Interviewer: The target is an antibiotic biosynthesis monooxygenase from Gammaproteobacteria, or possibly one domain of it: MNDTMQHHHVTLIPRGNKVTETYELLLQCAKQVSLKKNENGPISWCASYDENKKHFFVDALFPSQEAVEFHQKNLKPILENASELITAPPETIVRHVFSTAP

The starting nanobody, numbered sequentially along its chain, is: EVQLVESGGGLVEAGGSLRLSCVASGLTFSSYAMAWFRQVPGQEREFVSHINKYDIFPYYADSVKGRFTISRDNAKNAMYLQMNELKPDDTAVYYCAAELSTGSGDVSAGAFDFWGQGTQVTVSS

Predicted starting complex, target first:
């Protein structure tokens, strides 16, 4: 149970004048995830944008809680100043993954 | 029994600094998001700052951005608020609050399960 695969669904709601900067922040996050892919962190990580809601989403799969903790430390320097870009702390929904397919 | 105990409040001149601490007991601290709120008599509690259980993504009310820094030390069951460039408008009772970290992003006072008793911060002009 403790090391079961987790899906994280994260919502970021940019301030009205900060959509571009939020997009660029998420590109920085993607680059950093990629740089560390052979050490630890998510199996997959993607960011997307809903034009109707004006929300950004991140969806990531983690093989264990240890991978989640590595990922959080990995992105911490990038996220330190993200408060000014978004209207509230990111919403994160975590689910236990019982099945995957390629 | 869950307890959150704030300390570090006091009287300080405008432009000065204070560091607040919140020490928690009776809960698995590393499973909780932590926040600071403040209250002036006759007003509702005002959100100040929030930090998730991983000590990442510090979030601040606009009125304190750039002047206040939240941090936590899960090994010590403690959360901190470094307050710099204090203004008379920062005068309030400051409360430590905890919620089980579900990731809701909700920083309203109603989202928080446990509260400290508060520490007074007074900023003179």
């Amino acid at each position: 149970m403790n090391d079961t695969m987790q899906h994280h669904h994260v919502t970021l709601i940019p301030r009205g004048n900060k959509v571009t900067e939020t997009y660029e922040l998420l590109l920085q996050c993607a680059k950093q995830v990629s740089l560390k892919k052979n050490e630890n962190g998510p199996i997959s990580w993607c960011a997307s944008y809903d034009e109707n809601k004006k929300h950004f989403f991140v969806d990531a799969l983690f093989p264990s809680q240890e991978a989640v903790e590595f990922h959080q430390k990995n992105l911490k320097p990038i996220l330190e100043n993200a408060s000014e870009l978004i209207t509230a702390p990111p919403e994160t929904i975590v689910r236990h993954v019982f099945s995957t397919a390629p | 029994e869950v307890q959150l105990v704030e300390s570090g409040g006091g009287l300080v001149e405008a432009g000065g600094s204070l560091r607040l601490s919140c020490v928690a007991s009776g809960l698995t601290f590393s499973s909780y998001a932590m926040a600071w709120f403040r209250q002036v008599p006759g007003q509702e509690r005002e959100f100040v700052s929030h930090i998730n259980k991983y000590d990442i993504f510090p979030y601040y009310a606009d009125s304190v951005k750039g002047r206040f820094t939240i941090s936590r030390d899960n090994a010590k069951n403690a959360m901190y608020l470094q307050m710099n460039e204090l203004k008379p408008d920062d005068t309030a009772v400051y409360y430590c609050a905890a919620e089980l970290s579900t990731g809701s992003g909700d920083v309203s006072a109603g989202a928080f399960d446990f509260w400290g008793q508060g520490t007074q911060v007074t900023v003179s002009s």

Designer: All structures and binding effects here are computed, and would need experiments to confirm them.

Interviewer: What is your verdict on the binder mutation G110S: a help, a hindrance, or neither?

Designer: A predicted hindrance. Gly110, in CDR3, makes no lasting contact with the target, yet with serine the binder has no reliable docked position. The contacts don't explain this, though the loop may need glycine's flexibility. The starting design remains the running best.

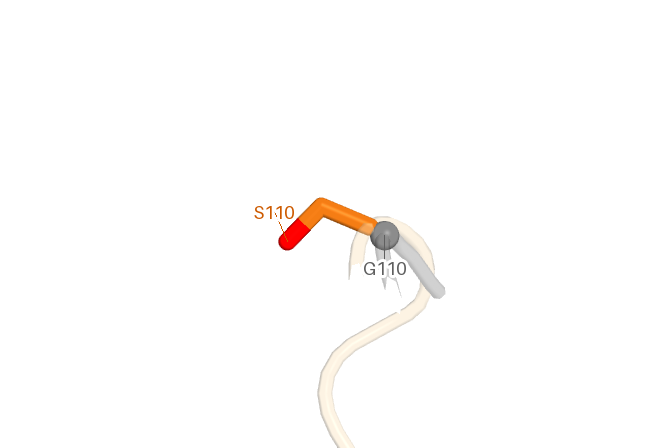
G110S, with no target residue near enough to draw; close-ups show old side chains in gray, new ones in orange and target residues in blue. Only one of the repeated predictions is pictured each time, with dashes for its possible hydrogen bonds; the text goes by what most predictions agree on, which may be fewer bonds.

Interviewer: With G103A, is binding tightened or loosened?

Designer: Loosened, by the look of the prediction. Gly103 in CDR3 forms a backbone-to-backbone hydrogen bond with Thr92, on a target strand. With alanine, no dependable complex emerges. Even a methyl group may crowd that pairing or restrict the backbone, so glycine stays.

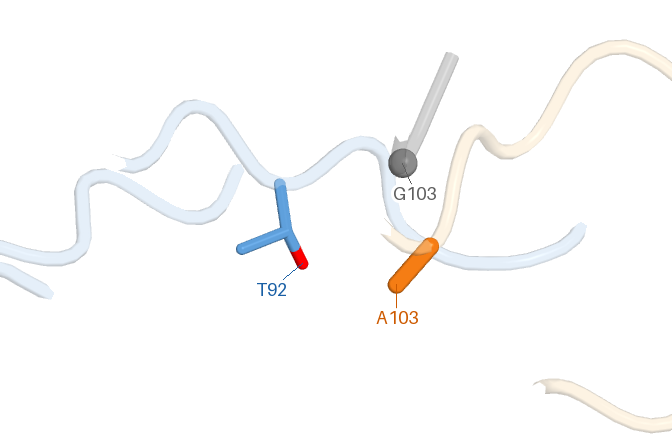
G103A beside the target's Thr92.

Interviewer: Are S31R, I56V and S108A together harmful or helpful?

Designer: Helpful, according to the prediction. In CDR2, Ile56 rests against the target's helical Gln72 and Lys76, and the smaller valine keeps both while adding Leu79. Position 31 in CDR1 and position 108 in CDR3 have no stable contact before or after. A snugger fit at 56 is plausible, but no single mutation can take the credit. All three enter the running best.

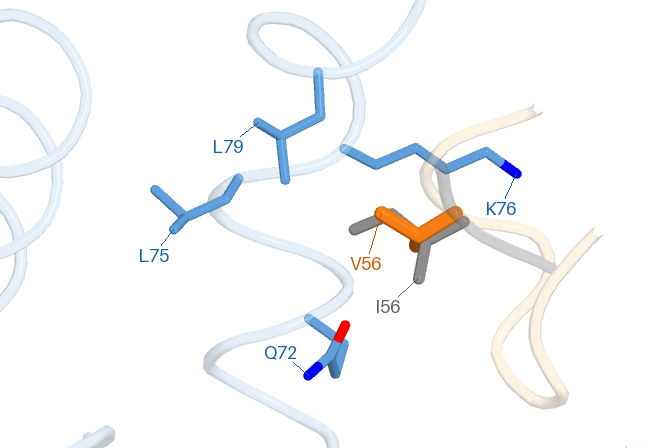
I56V among the target's Gln72, Leu75, Lys76 and Leu79.

Interviewer: Do P58L, T102S and G103N reduce the binder's hold on the target?

Designer: Yes, the modelled hold is greatly reduced, with no convincing pose left. Pro58 in CDR2 lay against the target's Glu80, Thr102 in CDR3 against its Val94, and Gly103 paired with its Thr92. Replacing the glycine is a suspect, given the alanine result, but losing proline's rigidity or threonine's methyl could also matter. None is kept.

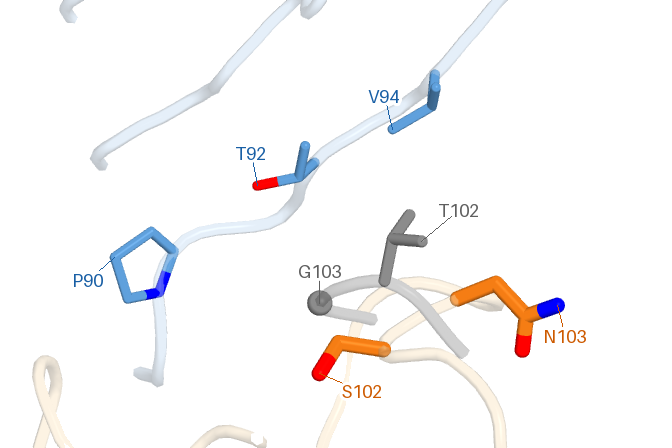
G103N and T102S laid onto the earlier pose, near the target's Pro90, Thr92 and Val94.

Interviewer: Do N52Q, F57G and V107I reduce affinity?

Designer: Yes, predicted affinity falls sharply, and the binder finds no clear placement. In CDR2, Asn52 only grazed the target's Gln72, while Phe57 sat against its Leu79, Ala82, Ile86 and Pro90. Val107 in CDR3 touched the target's Pro89. Glycine would leave Phe57's hydrophobic patch uncovered, a likely cost, though the mutations aren't separated. The running best stands.

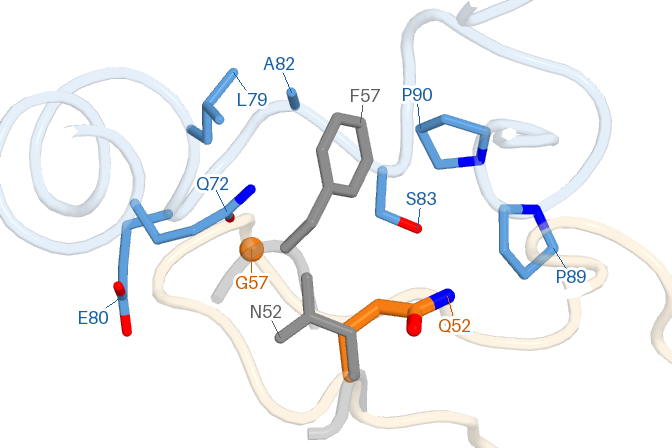
F57G and N52Q laid onto the earlier pose, with target residues including Gln72, Leu79, Ala82 and Pro90.

Interviewer: And your verdict on S101D: help, hindrance, or neither?

Designer: A large predicted help, and it joins the running best. Neither serine nor aspartate at this CDR3 position keeps a contact with the target. Elsewhere, the binder's Tyr59 gains a hydrogen bond to the target's Arg15. Aspartate might settle the loop and so adjust the docking, but its own contacts offer no explanation.

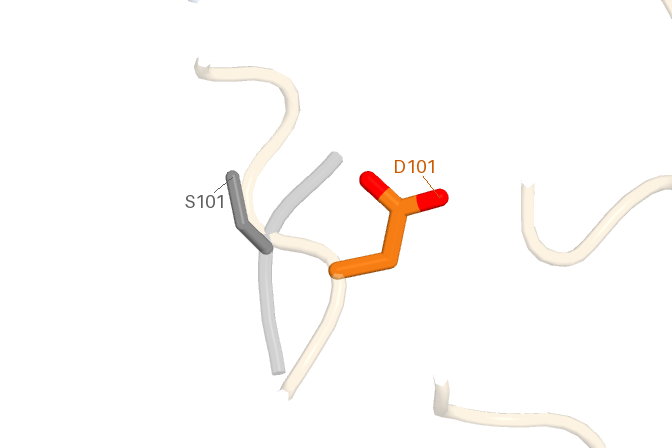
S101D, with no target residue close enough to draw.

Interviewer: With F57L, P58S and Y59W in CDR2, is binding tightened or loosened?

Designer: Loosened a great deal in the model. Leu57 retains only the target's Pro90, and Ser58 brushes Ser83 where proline met Glu80. Tyr59 lay along the target's Ser83 and Ile86 through Pro89, hydrogen bonding to Arg15 and the backbone of Ile86, Thr87 and Ala88. Tryptophan still covers that stretch but loses those bonds, plausibly because it lacks the hydroxyl. The binder's Tyr60 also loses its backbone bond to the target's Ser83. The set is dropped, with blame unassigned.

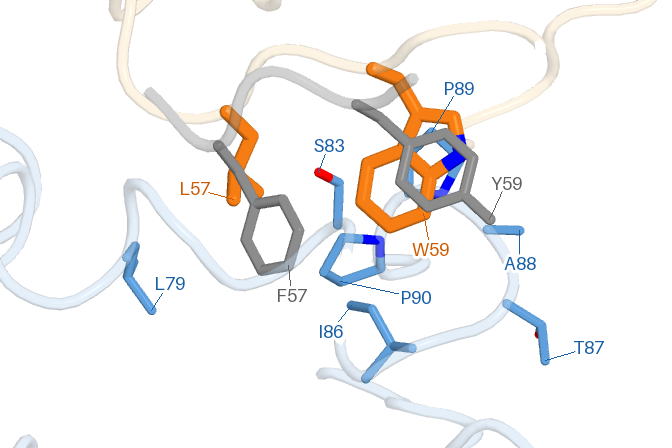
Y59W and F57L against the target's Leu79, Ser83 and Ile86 through Pro90.

Interviewer: Is the combination of V56A, F57N and Y59L harmful or helpful?

Designer: Very harmful, the prediction suggests, with no trustworthy complex. Alanine offers less surface to the target's Gln72, Lys76 and Leu79, asparagine puts a polar group on the hydrophobic patch, and leucine cannot make tyrosine's side-chain hydrogen bonds. Any of these could contribute, and none carries forward.

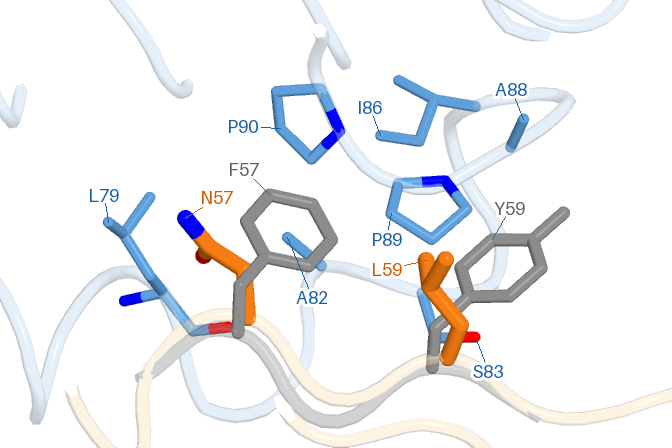
Y59L and F57N laid onto the earlier pose, with target residues including Leu79, Ala82, Ile86 and Pro89.

Interviewer: Does G103H weaken the binder's hold?

Designer: Yes, the predicted hold is much weaker. Histidine only skims the target's Glu91, Thr92 and Ile93, and the backbone bond to Thr92 is gone. As with alanine, a side chain seems to obstruct the close approach to the strand. Gly103 stays.

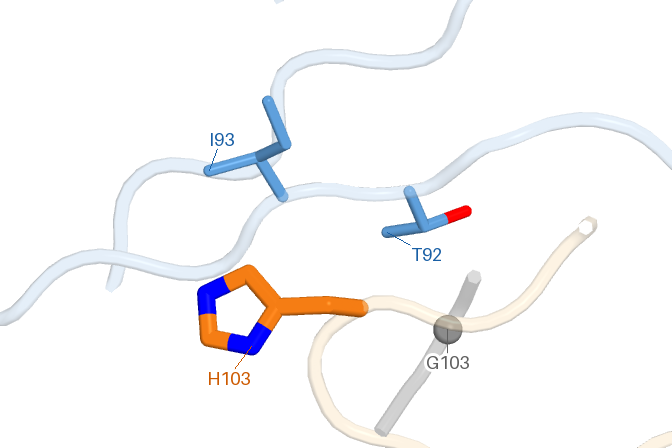
G103H beside the target's Thr92 and Ile93.

Interviewer: Does V56E reduce affinity?

Designer: Yes, computed affinity drops steeply. Glutamate might seem a partner for the target's Lys76, but it touches only Gln72, giving up Lys76 and Leu79. Its binder neighbours suffer too: Tyr54 loses its hydrogen bond to the target's Gln65, Asp55 its backbone bond to Lys76, and Phe57 its contact with Ala82. The site apparently prefers nonpolar packing, so valine stays.

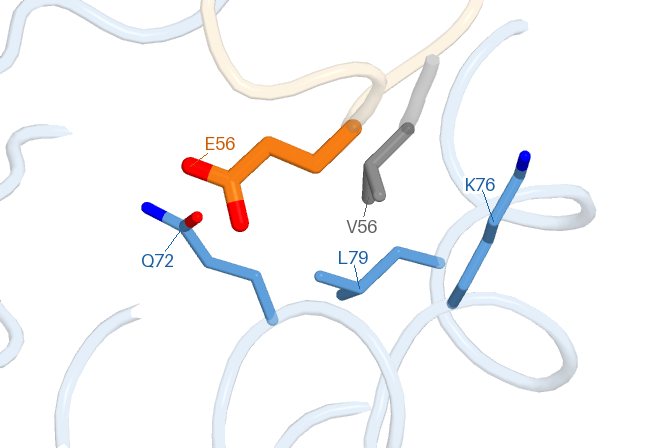
V56E near the target's Gln72, Lys76 and Leu79.

Interviewer: What is your verdict on Y54N, D55A and Y59V together?

Designer: A major predicted hindrance, leaving no credible pose. In CDR2, Tyr54 hydrogen bonded to the target's Gln65 and leaned on Gln72, while Asp55 made a salt bridge and a backbone bond with Lys76. The mutations remove that ring and that charge, along with the Tyr59 side chain that anchors the target's loop. Their shares are unknown, and all are discarded.

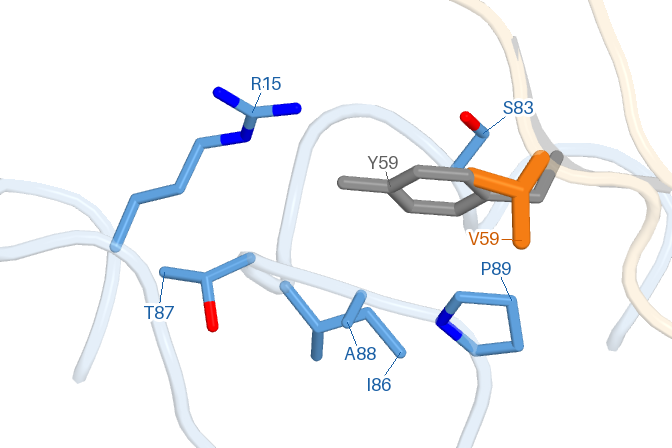
Y59V laid onto the earlier pose, near the target's Arg15, Ser83 and Ile86 through Pro89.

Interviewer: With Y54L alone, is binding tightened or loosened?

Designer: Considerably loosened, going by the model. Leucine still meets the target's Gln72 but cannot hydrogen bond to Gln65. The binder's Asp55 also loses its backbone bond to the target's Lys76, and Val56 its packing there. Tyrosine's reach and hydroxyl probably help seat this part of CDR2 on the helix, so it stays.

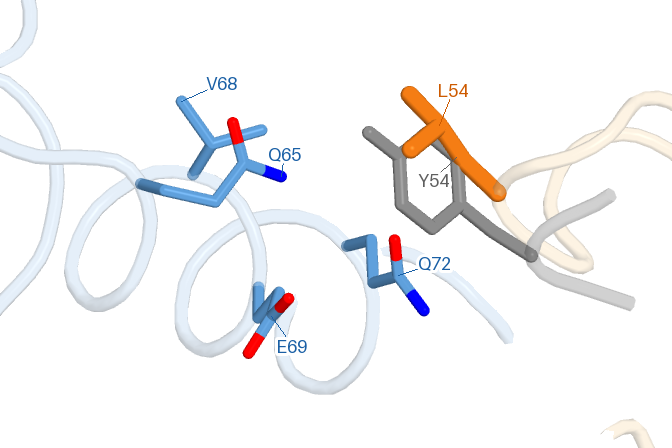
Y54L beside the target's Gln65, Val68, Glu69 and Gln72.

Interviewer: Is Y59R harmful or helpful?

Designer: Strongly harmful, as predicted, with no settled binding pose. Arginine can donate hydrogen bonds, but it is flexible and would bring positive charge near the target's Arg15. Tyrosine's rigid ring and neutral hydroxyl seem better suited to the loop from Ile86 to Pro89. The running best is unchanged.

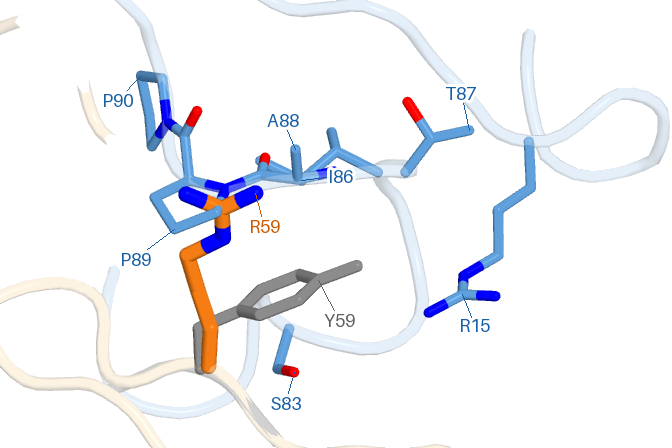
Y59R laid onto the earlier pose, near the target's Arg15, Ser83 and Ile86 through Pro90.

Interviewer: Do F57L and E99R reduce the binder's hold?

Designer: No, the modelled hold becomes firmer, and both enter the running best. This time Leu57 keeps phenylalanine's contacts with the target's Leu79, Ala82, Ile86 and Pro90, so that patch doesn't seem to need an aromatic ring. Position 99 in CDR3 reverses charge, with no persistent contact either way. Elsewhere, the binder's Tyr54 picks up the target's Val68, and Gly105 gains a backbone hydrogen bond to the target's Glu91. Which mutation drives the gain is unresolved.

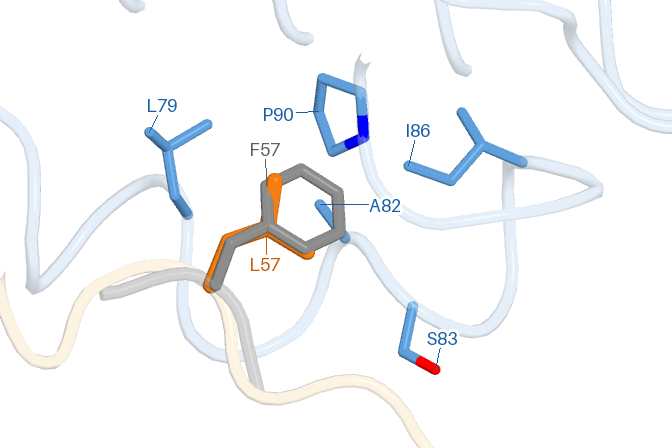
F57L among the target's Leu79, Ala82, Ser83, Ile86 and Pro90.

Interviewer: Do Y54L, D55Q and G103K reduce affinity?

Designer: Yes, expected affinity falls heavily, and no reliable complex forms in the model. Leucine cannot bond to the target's Gln65, neutral glutamine cannot make the salt bridge with Lys76, and lysine adds bulk where glycine met Thr92. Changes at 54 and 103 have each hurt alone, so this says little about Asp55 itself. None is kept.

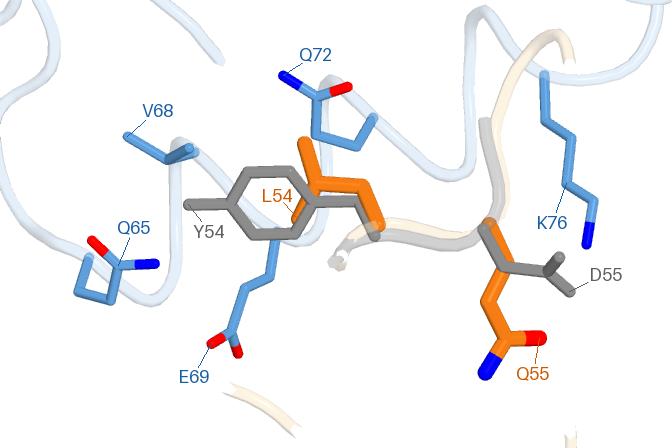
Y54L and D55Q laid onto the earlier pose, near the target's Gln65, Val68, Glu69, Gln72 and Lys76.

Interviewer: What is your verdict on V56I, L57F and G103S?

Designer: A large hindrance in the prediction, with the docking left uncertain. Ile56 and Phe57 both sat against the target's helix in the starting design. That points suspicion at serine disturbing the backbone bond to the target's Thr92, although it isn't tested alone. The running best stands.

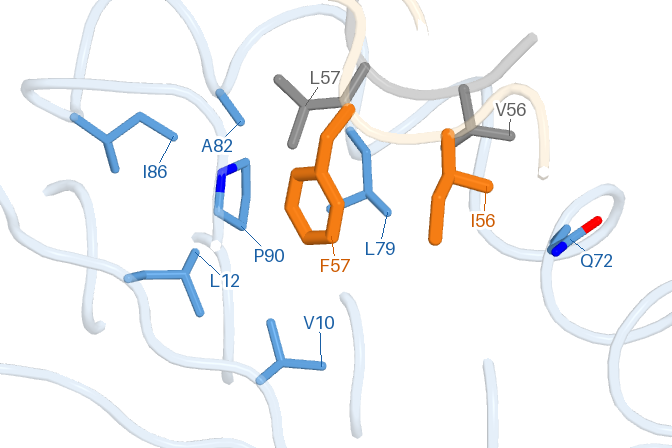
L57F and V56I, with target residues including Gln72, Leu79, Ala82, Ile86 and Pro90.

Interviewer: With N52Q and P58Y, is binding tightened or loosened?

Designer: Greatly loosened, by the look of the model, which gives no dependable pose. Asn52 had only a glancing contact with the target's Gln72, and Pro58 rested on its Glu80. Proline may hold CDR2 in shape, but every replacement for either residue comes with other mutations, so the cause stays open. Neither is kept.

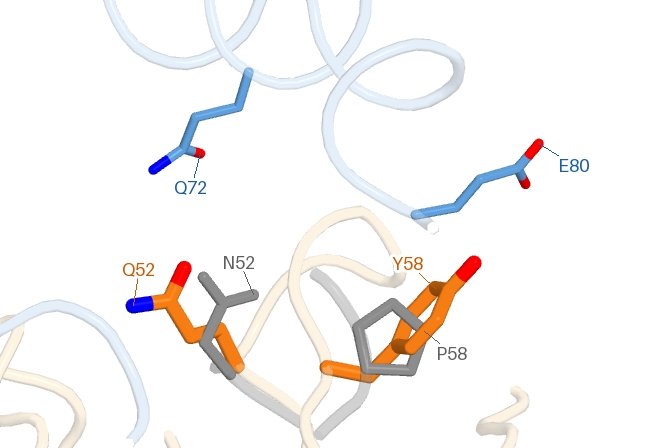
P58Y and N52Q near the target's Gln72 and Glu80.

Interviewer: Which design is best overall?

Designer: The one carrying S31R, I56V, F57L, E99R, S101D and S108A. It is predicted to bind far better than the start, with a confidently modelled interface.

Its sequence is: EVQLVESGGGLVEAGGSLRLSCVASGLTFSRYAMAWFRQVPGQEREFVSHINKYDVLPYYADSVKGRFTISRDNAKNAMYLQMNELKPDDTAVYYCAARLDTGSGDVAAGAFDFWGQGTQVTVSS

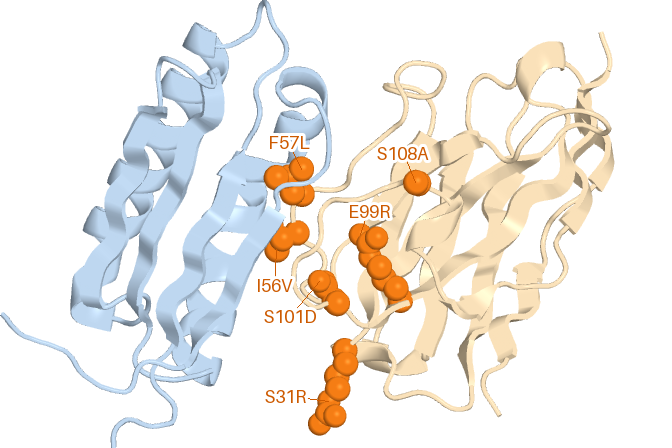
The final complex, with the target pale blue, the binder pale orange and side chains that differ from the start as orange spheres.

Interviewer: What does this target want from a binder?

Designer: The predictions favor an interface carried mainly by CDR2. They favor tyrosine at 54 for the target's Gln65 and nearby helix, a compact nonpolar residue at 56 against Lys76 and Leu79, and a hydrophobic one such as leucine at 57 for Leu79, Ala82, Ile86 and Pro90. Tyrosine at 59 combines packing with hydrogen bonds to the target's Arg15 and loop backbone. Asp55, paired with the target's Lys76, and Pro58 look worth keeping, though neither is changed alone.

In support, the binder's His50 and Val107 touch the target's Pro89, while framework residues Tyr60, Asp62 and Lys65 meet its Ser83, Arg15 and Glu84 respectively. In CDR3, the predictions favor glycine at 103 for backbone pairing with Thr92, plus Asp101 and Gly110, which seem to act indirectly. They disfavor adding a side chain at 103, placing a negative charge at 56, or replacing Tyr54 or Tyr59.